# Substitutions in a nanobody against a head-to-tail stopper

Our target was the head-to-tail stopper from Bacillota, possibly a single domain of it.

Target sequence: MLTNASCTLYLAEKDRYRRLTAEAVHWEDTRGANVNKTGSTAVDSTTVYIPFSSLPSTALSEKVSGRDFIIRGIVEDDPETVPIRDIVAGHEAFTVTSVKKCDYGSPWMQHWEVGAK

Starting nanobody, numbered sequentially along the chain: QVQLQESGGGLVQAGGSLRLSCAASGNLSRFFVMGWYRQAPGKEREFVAAIIRDGGAHYADSVKGRFTISRDNAKNTVYLQMNSLKPEDTAVYYCASSSDGYWGQGTQVTVSS

Every structure and outcome here reflects a computer model's view of the interface, and none was measured in a lab.

## Step 1: F32S, V33W and G56I

What F32S, V33W and G56I did to predicted binding was weaken it greatly. In the binder's CDR1, F32 had rested against the target's M1, H26, Y49 and H111, and V33 against its W108 and M109. G56, in CDR2, only grazed the target.

The variant could not be placed reliably, so we had no new contacts to inspect. Serine probably gave up the ring's broad packing, and tryptophan may have crowded the valine's site. The starting nanobody remained our working design.

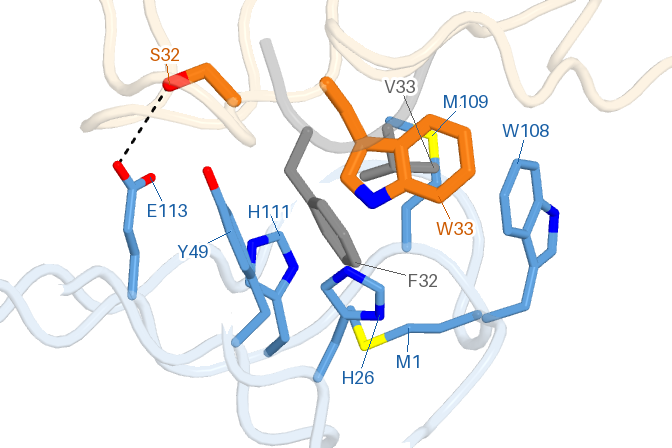
F32S and V33W near target M1, H26, Y49, W108 and M109, with old side chains in gray, new ones in orange and target residues in blue. Each close-up shows one of several predicted models, with close polar atoms joined by dashes; the text follows the consensus of the predictions, so the two can differ.

## Step 2: A50F, S98E and G101R

For A50F, S98E and G101R, the predicted change in binding was a decrease. The binder's A50 had sat against target W108 and M109. Its S98, in CDR3, had nestled against target C102 and M109, while G101 just brushed target Y104.

No dependable pose emerged. A bulky ring at 50 or a charged side chain at 98 may have been too much for these close quarters, and we kept none of the three.

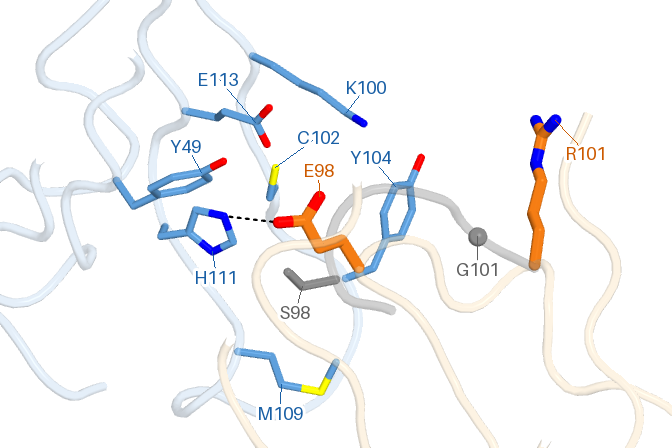
S98E and G101R, with target residues including C102, Y104, M109 and H111.

## Step 3: F32Y, A50G and I52V

Given F32Y, A50G and I52V, the model returned essentially unaltered binding. The binder's Y32 preserved the ring's contacts and added a hydrogen bond to the backbone of target L2. V52 still met target L2 and W108, but G50 lost nearly all of alanine's packing. A gain and a loss may have cancelled, or each may have mattered little. The working design stayed as it was.

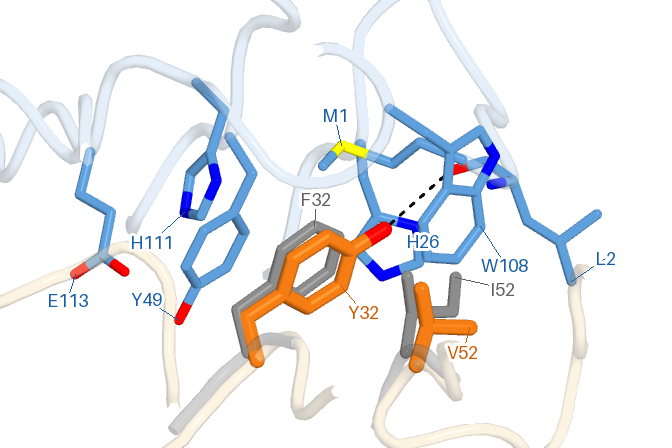
F32Y and I52V beside target M1, L2, H26, Y49, W108 and H111.

## Step 4: A57E, S98E and S99Q

Once A57E, S98E and S99Q were introduced, the predicted interaction weakened. The binder's A57 had hardly reached target W108, but CDR3 had been closely engaged: S98 made backbone-to-backbone hydrogen bonds with target D103 and Y104, and the backbone of S99 bonded to target K100.

The variant's placement was uncertain, and it was set aside. Glutamate at 98 had now appeared in two losses, which made it a suspect, though it had company both times.

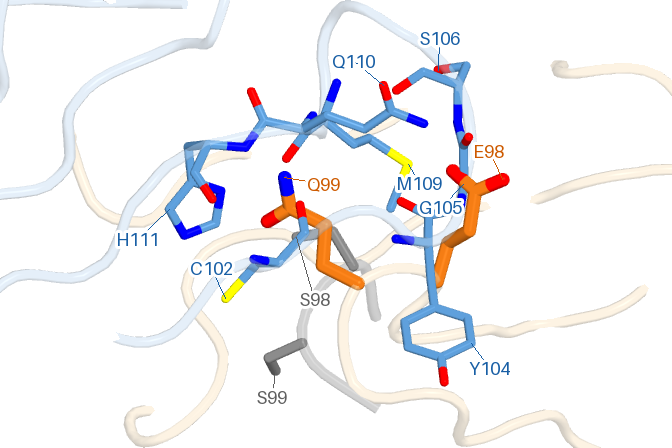
S99Q and S98E, with the variant laid onto the earlier design's pose, near target C102, Y104, M109 and H111.

## Step 5: F32Y, S98G and G101M

Predicted binding by the F32Y, S98G and G101M variant trailed that of the working design, which we retained. Again there was no trustworthy pose. Y32 had been accommodated in step 3, so suspicion fell on CDR3. Glycine at 98 would remove side-chain packing against target C102 and M109 and could loosen the loop, while methionine at 101 might have been awkward near target Y104.

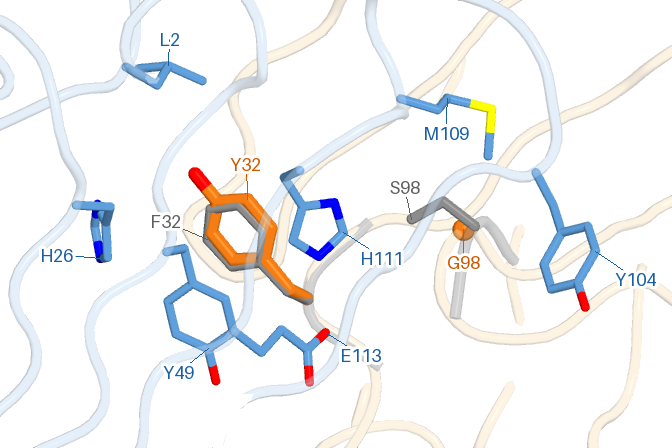
F32Y and S98G, with target residues including H26, Y49, Y104, M109 and H111.

## Step 6: G56D and S98A

What G56D and S98A did to modelled binding was strengthen it. Where glycine had only skimmed the target, the binder's D56 now leaned on target L2 and hydrogen-bonded to its backbone. A98 gave up serine's hydrogen bonds to target H111 and the M109 backbone, yet kept the packing against C102 and M109 and the backbone pairing with D103 and Y104.

So the hydroxyl seemed dispensable, and a methyl group plausibly suited those sulfur-containing neighbours. The two substitutions shared the credit, and both entered the working design.

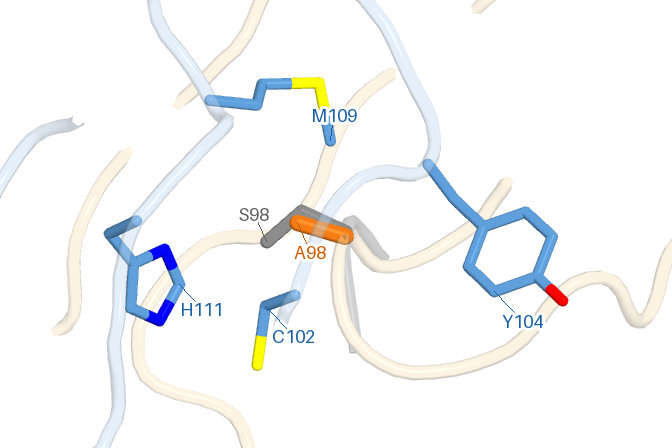
S98A among target C102, Y104, M109 and H111.

## Step 7: D56G and H58K

For D56G and H58K, the computed change in binding was a decrease. Returning to glycine removed the binder's hydrogen bond and packing with target L2. K58 lay against target W108, as histidine had, and the binder's S99 picked up contact with target C102. Losing the hold on L2 was the simplest explanation, although the lysine could have contributed. Neither was kept.

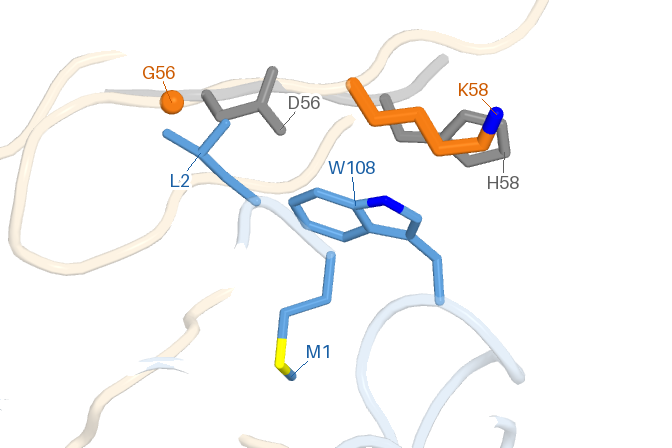
D56G and H58K near target M1, L2 and W108.

## Step 8: A57Y

For A57Y alone, the model reported severely impaired binding. The binder's alanine had made only glancing contact with target W108, and the tyrosine variant had no reliable pose, so the contacts did not explain the loss. Perhaps the large ring disturbed CDR2, whose neighbouring residues both touched the target. We stayed with alanine.

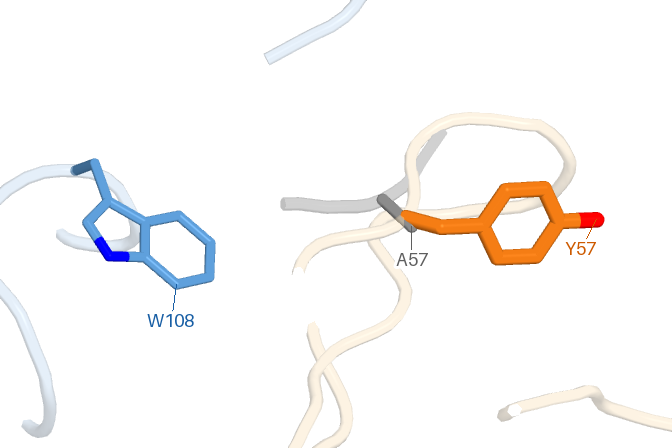
A57Y beside target W108.

## Step 9: R30S

Once R30S was introduced, the predicted interaction strengthened. Neither arginine nor serine at this CDR1 position touched the target consistently, so direct contact offered no explanation. Elsewhere, the binder's D54 no longer sat close to the like charge of target E28. Relief of that repulsion may have helped, though the link was indirect. S30 joined the working design.

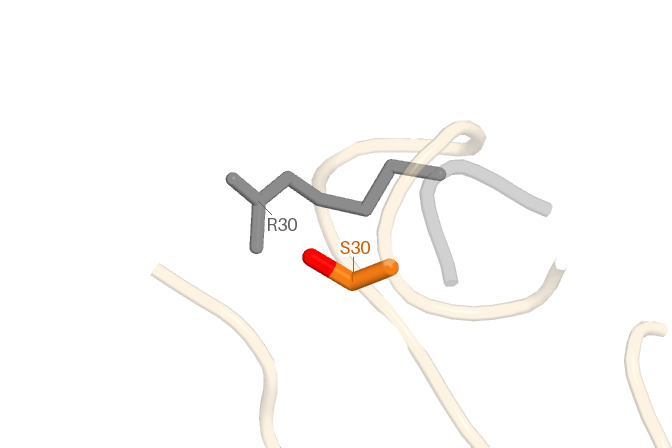
R30S, with no target residue close enough to be drawn.

## Step 10: S99K

Computed binding by the S99K variant fell behind that of the working design. The binder's lysine kept contact with target C102 and formed a salt bridge with target E113, but the backbone hydrogen bond to target K100 disappeared. The binder's D54 also regained a hydrogen bond to target H26. In this setting, the gains apparently did not cover the cost, and S99 stayed.

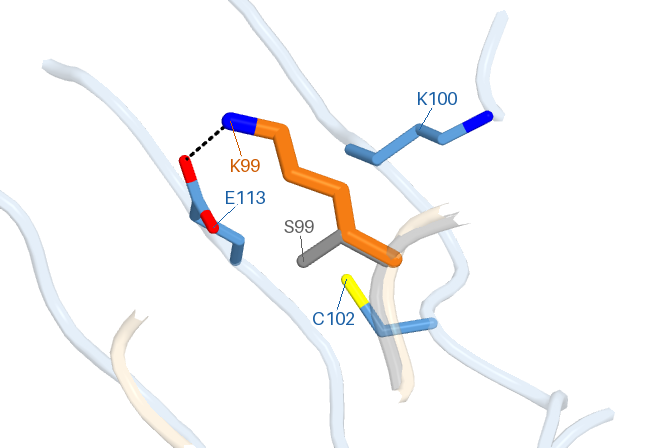
S99K with target K100, C102 and E113.

## Step 11: R53K, H58N and S99K

What R53K, H58N and S99K together did to predicted binding was strengthen it. The binder's K53 kept arginine's salt bridge to target E28 and restored a hydrogen bond to target Y49, which R53 had made in the starting design. N58 took over histidine's contact with target W108. As in step 10, K99 paired with target E113, and D54 bonded to target H26.

Since S99K alone had lost ground, the difference presumably came from R53K, H58N or their interplay with K99. All three were carried forward.

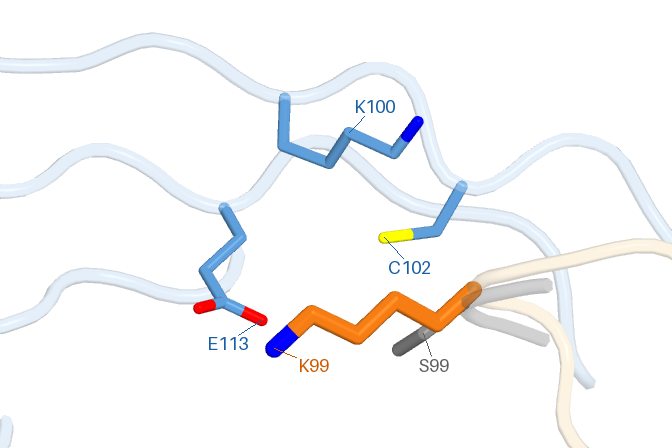
S99K in the triple variant, beside target K100, C102 and E113.

## Step 12: V33F, N58E and K99S

For V33F, N58E and K99S, the predicted change in binding was a large decrease. No convincing pose was found, and we kept the working design. Serine could not replace the binder's salt bridge to target E113, and E58 put a negative charge at a position facing target W108. F33 echoed step 1: an aromatic replacement for valine again accompanied a heavy loss, suggesting little room against target W108 and M109.

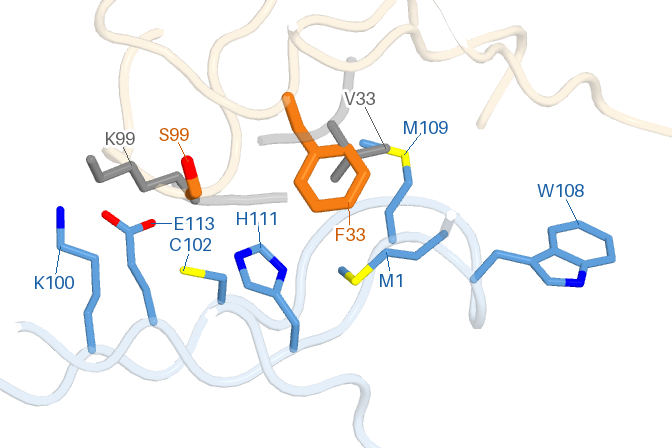
V33F and K99S, with target residues including C102, W108, M109 and E113.

## Step 13: D56G and N58K

Given D56G and N58K, the model returned greatly impaired binding. As in step 7, the binder's G56 let go of target L2, while K58 maintained contact with target W108. The binder's I52 gained packing against L2, evidently without compensating. This pointed again to the value of D56, but the same pairing could not clear lysine of blame. Both substitutions were dropped.

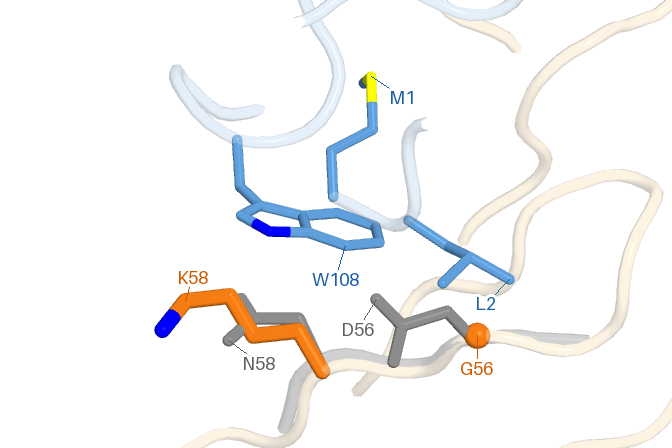
D56G and N58K near target M1, L2 and W108.

## Step 14: S30L and K99N

Once S30L and K99N were introduced, the modelled interaction weakened sharply. The binder's N99 still touched target C102, but the shorter, neutral side chain lost the salt bridge to target E113. S30 had been just within reach of E113, whereas L30 made no lasting contact. The lost charge pair was a plausible cause, though step 9 had shown that position 30 could matter without steady contact. The working design was unchanged.

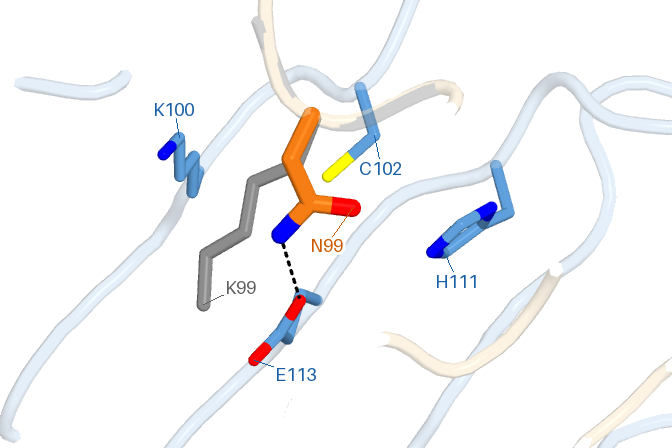
K99N beside target K100, C102, H111 and E113.

## Step 15: A50I

Predicted binding by the A50I variant lagged far behind that of the working design. The binder's alanine had fitted against target W108 and M109, and with isoleucine the complex could not be modelled with confidence. Here a single substitution was responsible, most likely because a branched side chain overfilled the space. That reading also fitted the loss with F50 and the tolerance of G50. Alanine stayed.

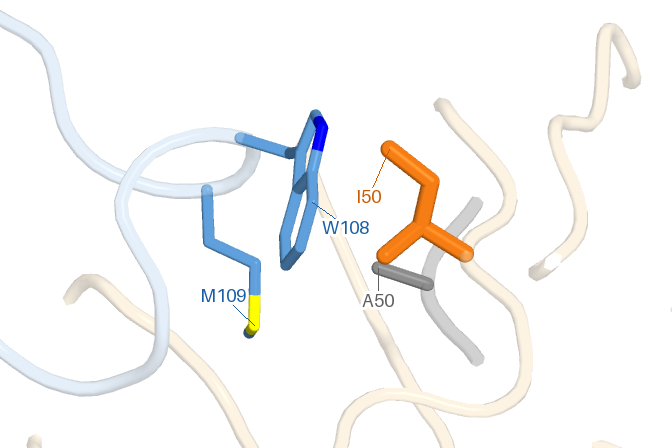
A50I against target W108 and M109.

## Step 16: D56G, K99S and D100P

For D56G, K99S and D100P, the computed change in binding was a steep decrease. The binder lost both D56's hold on target L2 and K99's salt bridge to target E113. In exchange, S99 hydrogen-bonded to target K100, I52 met target L2, and P100 settled against target Y104, which aspartate had scarcely touched. Those gains seemed insufficient, and proline may also have strained CDR3. None was adopted.

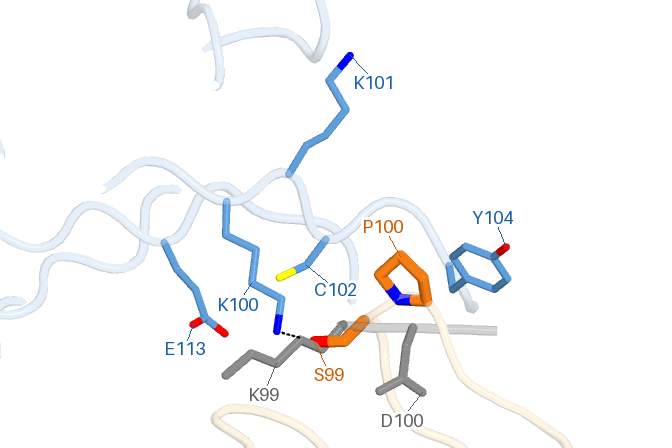
K99S and D100P, with target K100, K101, C102, Y104 and E113.

## The final design and what the target wanted

The best design overall came from step 11 and carried R30S, R53K, G56D, H58N, S98A and S99K. Its predicted binding was far better than the starting nanobody's, although confidence in its interface was only moderate.

Final sequence: QVQLQESGGGLVQAGGSLRLSCAASGNLSSFFVMGWYRQAPGKEREFVAAIIKDGDANYADSVKGRFTISRDNAKNTVYLQMNSLKPEDTAVYYCASAKDGYWGQGTQVTVSS

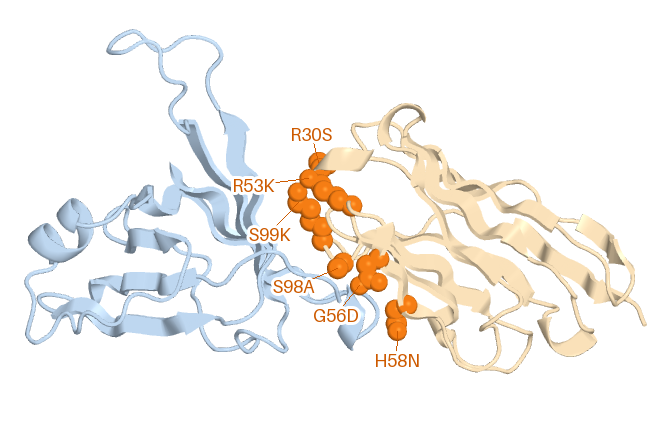
The whole final complex, with the target in pale blue, the binder in pale orange and side chains that differ from the start as orange spheres.

So what did the predictions favor? Around target W108 and M109, they favored compact nonpolar side chains, the binder's V33 and A50, flanked by I52 and N58. The binder's framework residues Y37 and F47, never varied, covered the adjoining target loop around S106. An aromatic ring at binder position 32 spanned target M1, H26, Y49 and H111, and a small alanine or serine at 98 let CDR3 pair with the backbone of target D103 and Y104.

Around that core, the favored binder had aspartate at 56 for the backbone of target L2, D54 for target H26, and serine at 30. Its lysines at 53 and 99 met target E28 and E113, though K99 was favored only in combination.

The clearest things to avoid were isoleucine at binder position 50 and tyrosine at 57, each very costly alone. With less certainty, because they came in groups, the predictions also disfavored aromatics at 33, glutamate or glycine at 98, losing the ring at 32, and giving up D56 or K99 once they were established.